# Side-chain substitutions in a minibinder against archaeal RNA polymerase subunit H

The target was subunit H, a small component of the archaeal DNA-directed RNA polymerase.

Target sequence: MMGHQWVPKHRLMKEDEVLALLAKYGIRKNQLPKMLDGDPMAMLVGAKPGDVIEITRVRETSGENKYYRVVVRSLME

Starting binder, 92 residues: PESPEEIYRKLKEILEELDEEDRIILREEFKEAKEEAESEEDYIQTGRVLLMFFVDNSDVDMDPEDIKGMSEEDIRELIEFVLDYLDYLLSQ

Predicted structure:
């Protein structure tokens, strides 16, 4: 739910950052976990299909944890 | 690349060091990946990437490349182990 202090931060990644991410892990964009373009956080950051979102979770014991999702088109229904 | 036994041992160590909240979050990540997957193959490749991120975010000396290089069958088994062990830990 948006507005909670536990909601991780979402940031729209720049294309050069996406290329560096994919090269770092040796993966393709379509191997990333998915997020629908209708997701409130995707909409908030202005993401569109094909964009990659960096998700940062801050933990008391481990500091910042970073995860990544590729935005995909929602069902047209 | 590390032996399968070393991979399992290190993952078990990471899971045991997580607090309850982080264990629930990790289990939810796999649940969401399964719900969004177009096929079992898609789920397995997404799960491989989730494991790579999880390992890279941990303090345990484990290289995400060891996960990346595993076969689809080995990744399937590793995902099952992780989810089963999380369930065990959360049930205590």
């Amino acid at each position: 739910m948006m507005g909670h202090q536990w909601v991780p931060k979402h940031r729209l990644m720049k294309e050069d950052e996406v290329l560096a991410l994919l090269a770092k892990y040796g993966i393709r964009k379509n191997q990333l976990p998915k997020m629908l373009d209708g997701d409130p956080m995707a909409m908030l950051v202005g993401a569109k299909p094909g964009d990659v979102i960096e998700i940062t979770r801050v933990r008391e014991t481990s500091g910042e944890n970073k995860y990544y999702r590729v935005v995909v088109r929602s069902l047209m229904e | 690349p590390e032996s399968p036994e070393e991979i399992y041992r290190k993952l078990k160590e990471i899971l045991e060091e997580l607090d309850e909240e982080d264990r629930i979050i990790l289990r939810e990540e796999f649940k969401e990946a399964k719900e969004e997957a177009e096929s079992e193959e898609d789920y397995i490749q997404t799960g491989r990437v989730l494991l790579m991120f999880f390992v890279d975010n941990s303090d345990v000396d484990m290289d995400p490349e060891d996960i990346k290089g595993m076969s689809e069958e080995d990744i399937r088994e590793l995902i099952e182990f992780v989810l089963d062990y999380l369930d065990y830990l959360l049930s205590q």

The site on the target included a largely nonpolar patch formed by Tyr25, Ile27, Leu32, Pro33, Tyr67 and Tyr68, along with the basic residues Lys24, Arg57, Arg59 and Arg69. Helix 3 of the binder covered the patch, helix 2 faced the arginines, and helix 4 reached the target loop at Gly26.

All structures and effects on binding here were computed, with outcomes judged from predicted interfaces and nothing measured. Each round made one substitution in the best binder so far, called the reference, and was compared with it.

## Round 1: Phe53 to Gln

Changing Phe53 to Gln in binder helix 3 was expected to hurt. The phenyl ring had nestled among target Tyr25, Leu32, Pro33, Tyr67 and Tyr68. Gln kept only the packing against Tyr25 and added a hydrogen bond to the Tyr68 backbone. One polar bond apparently could not replace broad nonpolar contact, and Phe stayed.

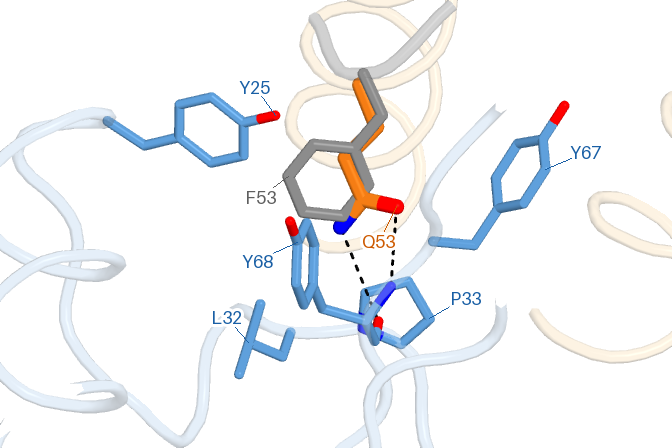
Binder Phe53 to Gln, with the old side chain in gray, the new one in orange, and target Tyr25, Leu32, Pro33, Tyr67 and Tyr68 in blue. In every panel, a dashed line is a polar contact in that particular model; only those that persist from model to model count as bonds in the text.

## Round 2: Ile25 to Leu

In helix 2, Ile25 to Leu left predicted affinity about the same. Both side chains rested against target Arg57. They match in size and are similarly hydrophobic, so the position of the branch seemed to matter little. The reference kept Ile.

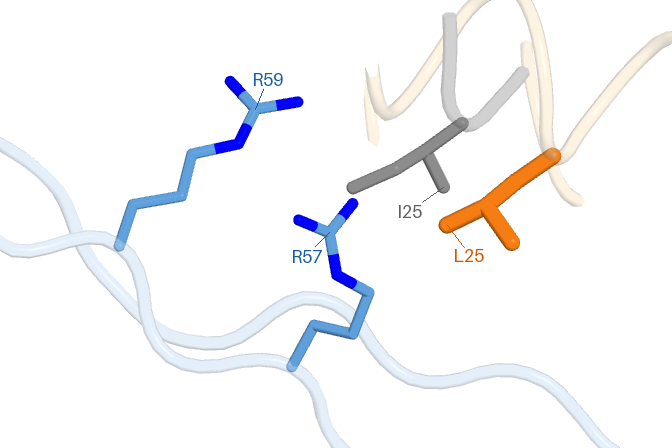
Binder Ile25 to Leu, with target Arg57 and Arg59.

## Round 3: Lys68 to Arg

Replacing Lys68 with Arg in helix 4 gave a predicted gain. Arg lay against target Gly26 as Lys had, while binder Met52 picked up a contact with target Ile27. The broader guanidinium group preserves the positive charge and may have seated this edge of the binder better on the loop, though the contacts changed little. Arg68 was carried forward.

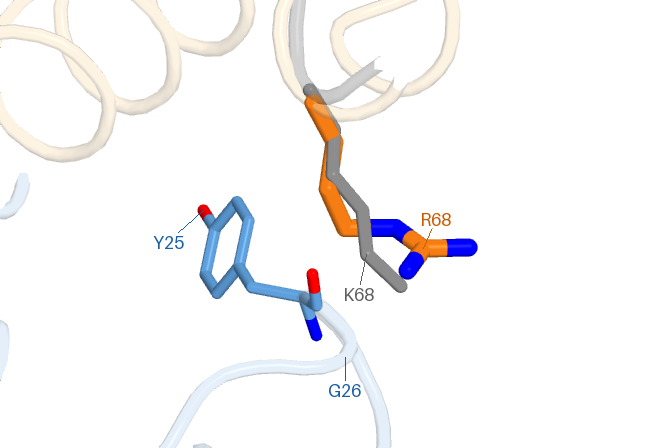
Binder Lys68 to Arg, beside target Tyr25 and Gly26.

## Round 4: Phe54 to Tyr

With Phe54 changed to Tyr in helix 3, the modelled interaction got much stronger. Phe had only grazed target Tyr67, whereas Tyr packed against it and hydrogen-bonded to target Arg57. New salt bridges also appeared, from binder Asp19 and Glu21 to target Arg59 and from binder Asp22 to target Arg57.

The added hydroxyl gave the ring a polar tip, which plausibly helped position Arg57 and settle the binder's acidic residues against the arginines. This design, carrying Tyr54 and Arg68, became the reference.

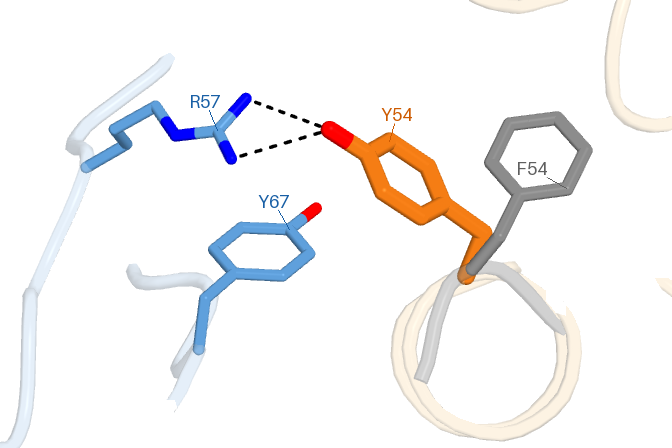
Binder Phe54 to Tyr, with target Arg57 and Tyr67.

## Round 5: Asn57 to Gln

Lengthening Asn57 to Gln in helix 3 produced a large predicted loss. Asn had touched target Asn65 and Tyr67 while hydrogen-bonding to the Lys66 backbone. Gln kept that bond but packed against Asn65 and Lys66. Elsewhere, binder Phe53 lost contact with target Tyr67, and binder Tyr54 and Arg68 lost their hydrogen bonds to target Arg57 and the Gly26 backbone, respectively. The extra methylene probably disturbed a close fit, and Asn was retained.

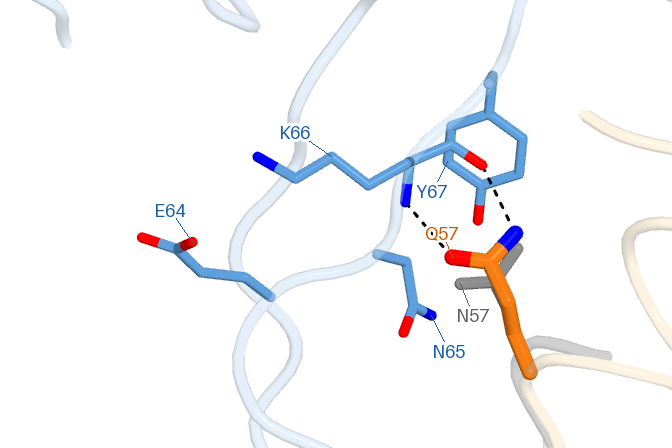
Binder Asn57 to Gln, along target Glu64, Asn65, Lys66 and Tyr67.

## Round 6: Tyr54 to Met

Tyr54 to Met lowered predicted affinity. Met found no lasting partner, giving up both the hydrogen bond to target Arg57 and the packing with target Tyr67. Binder Asn57 also came away from Tyr67. Together with the earlier Phe, this suggested that hydrophobic bulk alone served the position less well than a ring bearing a hydroxyl. Tyr remained.

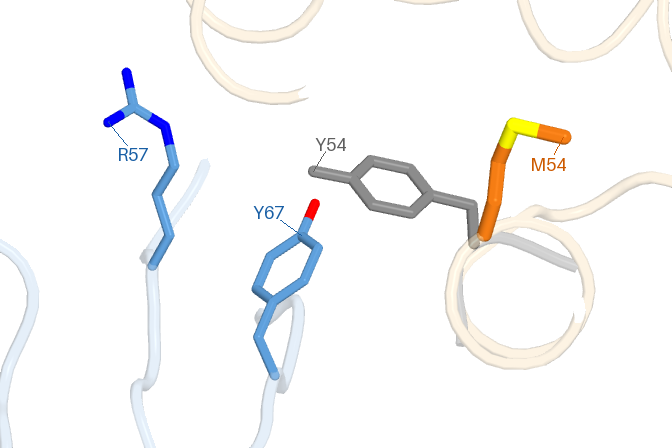
Binder Tyr54 to Met, with target Arg57 and Tyr67.

## Round 7: Asn57 to Glu

Exchanging Asn57 for Glu was predicted to be very damaging. Glu merely brushed target Glu64, Asn65 and Lys66, without the backbone hydrogen bond. Binder Asp19 and Glu21 lost their salt bridges to target Arg59, and binder Phe53 lost target Tyr67. Besides being longer than Asn, a charged Glu side chain cannot donate a hydrogen bond and may have been repelled by Glu64. It was not kept.

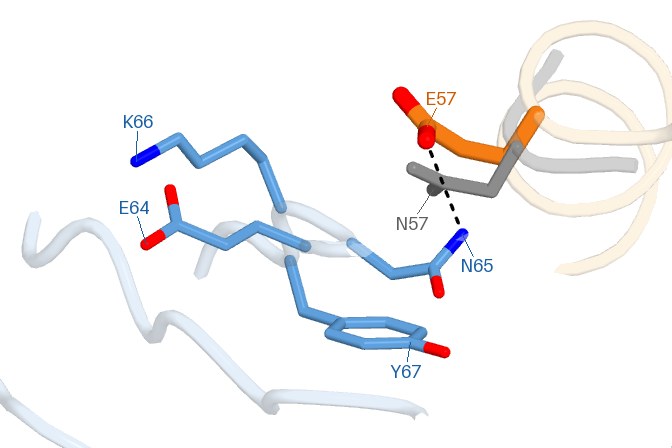
Binder Asn57 to Glu, near target Glu64, Asn65, Lys66 and Tyr67.

## Round 8: Ile25 to Trp

Enlarging Ile25 to Trp weakened the modelled interaction. Trp still leaned on target Arg57, but that arginine's hydrogen bond with binder Tyr54 disappeared, as did the bond from binder Arg68 to target Gly26. Since Leu had been tolerated, the likely problem was size, with the indole crowding the arginine. Ile stayed in place.

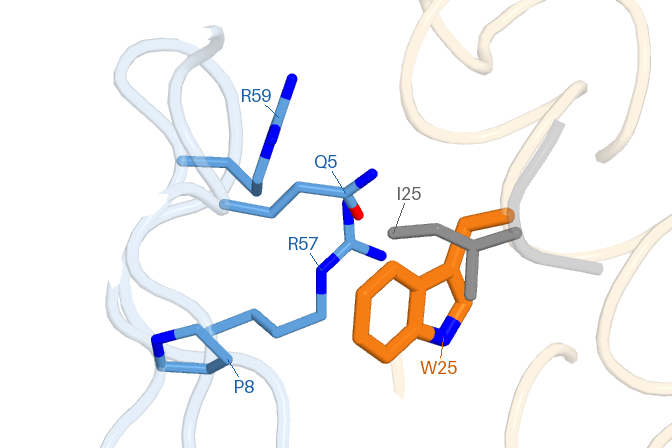
Binder Ile25 to Trp, with target Gln5, Pro8, Arg57 and Arg59.

## Round 9: Met52 to Tyr

Met52 to Tyr, in helix 3, was predicted to be tolerated, with no clear benefit. Met had touched target Tyr25 and Ile27, while Tyr reached only Tyr25. Binder Thr46 gained a hydrogen bond to the target Gln31 backbone, but binder Phe53 lost target Leu32 and binder Arg68 left Gly26 altogether. The rigid ring seemed to rearrange contacts without a net effect, so the reference kept Met.

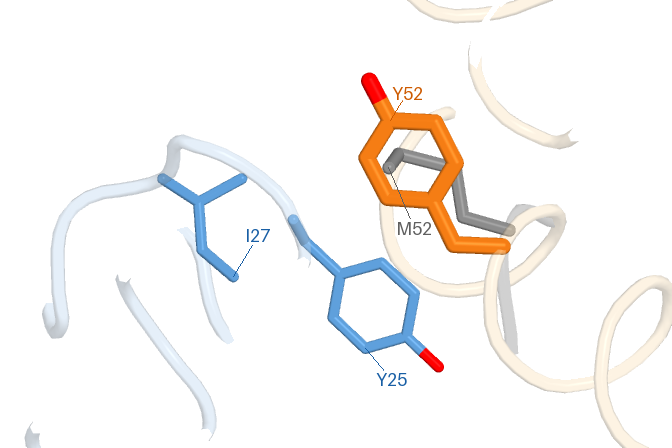
Binder Met52 to Tyr, beside target Tyr25 and Ile27.

## Round 10: Asp56 to Asn

Turning Asp56 into Asn in helix 3 made no appreciable difference to predicted affinity. The neutral amide gave up the salt bridge to target Lys24 but preserved the hydrogen bond and packing with target Tyr25. The charge therefore looked dispensable as long as a small polar group still met the tyrosine. Asp was retained.

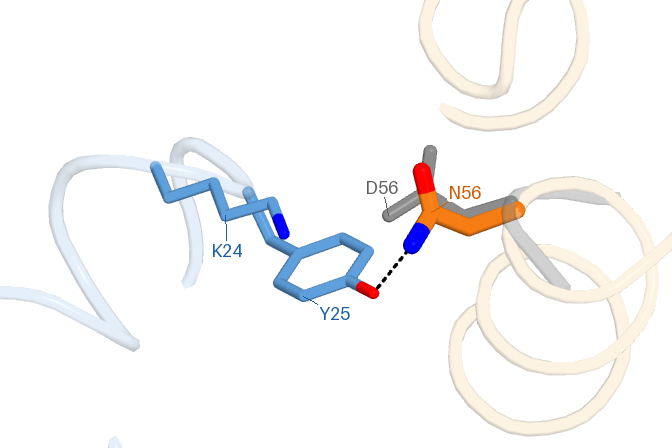
Binder Asp56 to Asn, with target Lys24 and Tyr25.

## Round 11: Asp56 to Trp

At the same position, Asp56 to Trp was expected to hurt badly. Trp lay against target Lys24 and Tyr25 but made neither the salt bridge nor the hydrogen bond. The links from binder Glu21 to target Arg59 and from binder Arg68 to the Gly26 backbone also went. Given the Asn result, the missing Tyr25 bond or the added bulk was a likelier cause than the lost charge. Trp was dropped.

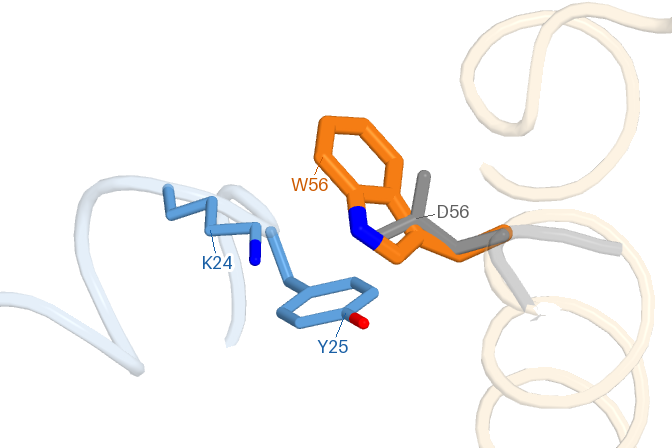
Binder Asp56 to Trp, next to target Lys24 and Tyr25.

## Round 12: Thr46 to Gln

After Thr46 in helix 3 was changed to Gln, the modelled interaction was about as strong as before. Gln preserved the contact with target Pro33, reached Lys34 and hydrogen-bonded to its backbone. Binder Asp42 gained a salt bridge to Lys34, and binder Gln45 gained packing and a hydrogen bond with target Gln31. However, binder Glu29 lost its salt bridge to target Arg69. That loss, or the cost of stripping water from polar groups, may have offset the additions. Thr stayed.

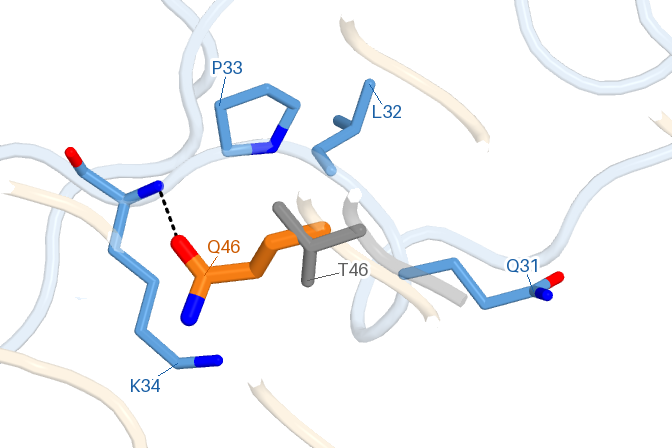
Binder Thr46 to Gln, with target Gln31, Leu32, Pro33 and Lys34.

## Round 13: Glu20 to Pro

Glu20 to Pro was predicted to be neutral. Neither residue made a stable contact with the target. Proline often disrupts helices, but this position lay at the start of helix 2, where its ring is usually easy to accommodate. The reference was unchanged.

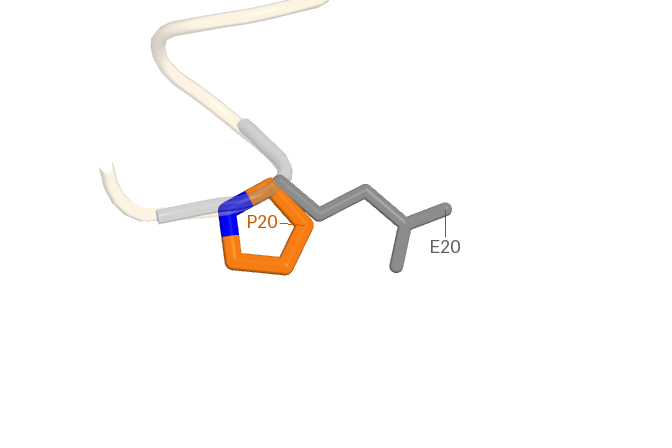
Binder Glu20 to Pro, with no target residue near enough to be drawn.

## Round 14: Glu21 to Ala

Trimming Glu21 to Ala in helix 2 brought neither a predicted gain nor a loss. The salt bridge to target Arg59 vanished, along with the hydrogen bond from binder Arg68 to target Gly26. Binder Asp19 and Asp22 also paired with Arg59, which probably made a third acid redundant. Ala was not adopted.

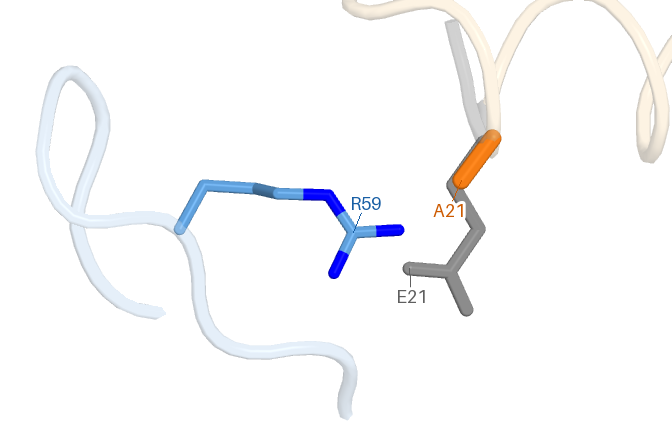
Binder Glu21 to Ala, with target Arg59.

## Round 15: Asp56 to Phe

With Asp56 replaced by Phe, predicted affinity was much lower. Like Trp, Phe touched target Lys24 and Tyr25 without a polar bond to either. This time no contacts were lost elsewhere, which pointed to a local cause: a bulky ring seemed a poor replacement for a compact hydrogen-bonding partner of Tyr25. Asp remained.

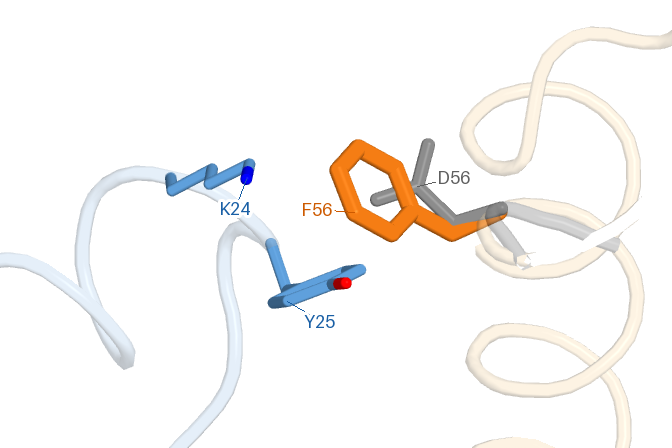
Binder Asp56 to Phe, beside target Lys24 and Tyr25.

## Round 16: Asn57 to Leu

Asn57 to Leu made the modelled interaction far weaker. Leu, close to Asn in size, still packed against target Asn65 and Tyr67, but its side chain could not bond to the Lys66 backbone. Target Arg57 lost its bonds to binder Asp22 and Tyr54 while gaining a salt bridge with Glu21, and binder Phe53 again lost target Tyr67. Taken with Gln and Glu, this implied a need for both short length and an amide. Asn was kept.

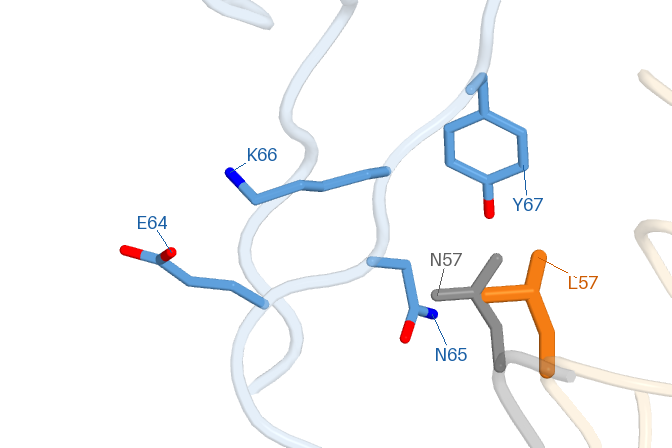
Binder Asn57 to Leu, with target Glu64, Asn65, Lys66 and Tyr67.

## Round 17: Glu21 to Asp

Shortening Glu21 to Asp was expected neither to help nor to hurt. Asp kept the charge but apparently lacked the reach for target Arg59, and it had no consistent target contact. Binder Arg68 also lost its hydrogen bond to target Gly26. As with Ala, neither link seemed essential, and the reference stood.

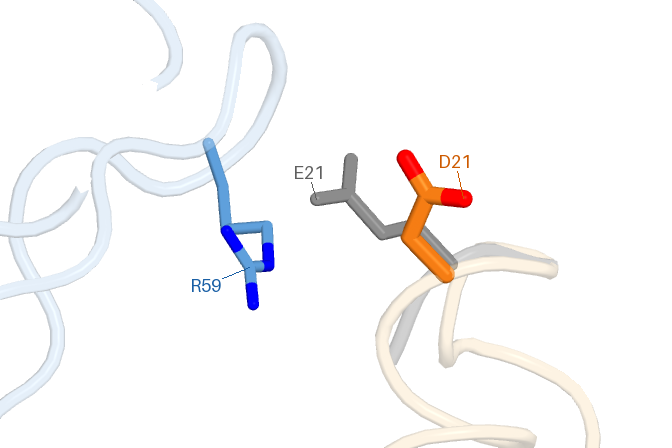
Binder Glu21 to Asp, shown with target Arg59.

## Round 18: Asp22 to Trp

Swapping Asp22 for Trp in helix 2 led to a large predicted loss. Asp had formed salt bridges with both target Arg57 and Arg59. Trp spread across those arginines and target Asn65 and Tyr67, but offered no negative charge, and binder Tyr54 lost its hydrogen bond to Arg57. Wider contact did not appear to compensate for the broken polar network, although this one substitution could not separate charge from crowding. Asp stayed.

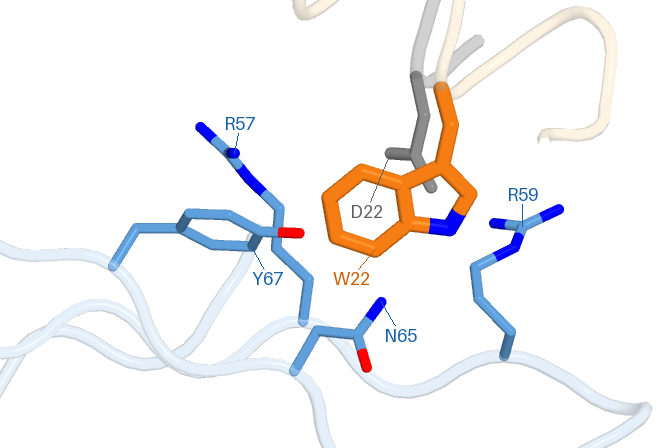
Binder Asp22 to Trp, with target Arg57, Arg59, Asn65 and Tyr67.

## Round 19: Glu21 to Gln

Glu21 to Gln left predicted affinity essentially level. The uncharged side chain gave up the salt bridge to target Arg59 and found no other regular partner, and the hydrogen bond from binder Arg68 to target Gly26 was absent again. This supported a peripheral role for position 21. The reference kept Glu.

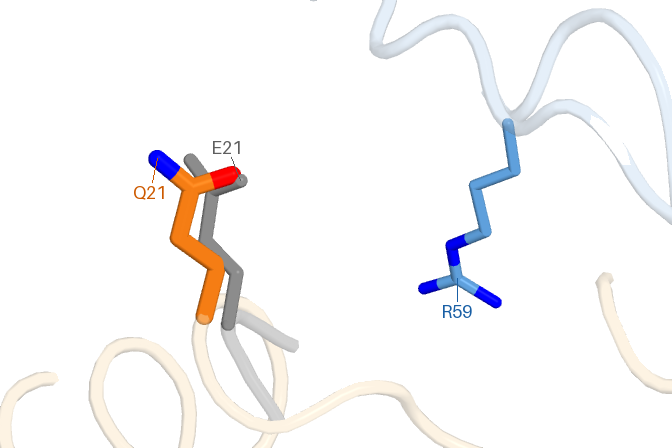
Binder Glu21 to Gln, alongside target Arg59.

## The final design and what this target wants

The best design overall came from round 4 and combined Lys68 to Arg with Phe54 to Tyr. Its predicted binding was far better than that of the starting design, and its interface was modelled with confidence.

Final sequence: PESPEEIYRKLKEILEELDEEDRIILREEFKEAKEEAESEEDYIQTGRVLLMFYVDNSDVDMDPEDIRGMSEEDIRELIEFVLDYLDYLLSQ

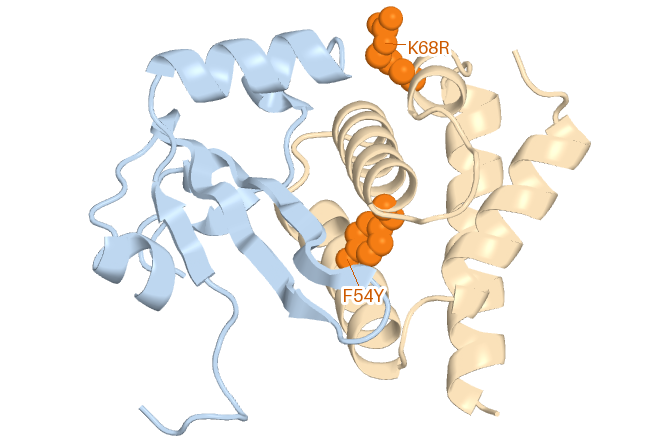
The whole final complex, with the target in pale blue, the binder in pale orange, and the changed side chains, Tyr54 and Arg68, as orange spheres.

On binder helix 3, the predictions favored Phe53 on the nonpolar patch and Tyr54 linking target Tyr67 and Arg57. They also favored two short polar residues: Asn57 against the target Lys66 backbone, and Asp or Asn at 56 against target Tyr25. Binder Val49 and Leu50 added nonpolar packing but were never varied.

On helix 2, the models preferred an acidic Asp22 between target Arg57 and Arg59, with a medium aliphatic residue, Ile or Leu, at 25. Binder Glu29 and Glu32 supplied further salt bridges that went untested. On helix 4, Arg was favored over Lys at 68. Binder positions 20, 21, 46 and 52 accepted the substitutions tried without a predicted gain.

The predictions argued against large aromatics at binder positions 22, 25 and 56, against giving up the rings at 53 and 54, and against a longer, acidic or nonpolar residue at 57. Touching more of the target was not enough for a predicted gain. The favored arrangement was an aromatic center bordered by compact side chains that matched the target's charges and hydrogen-bonding groups.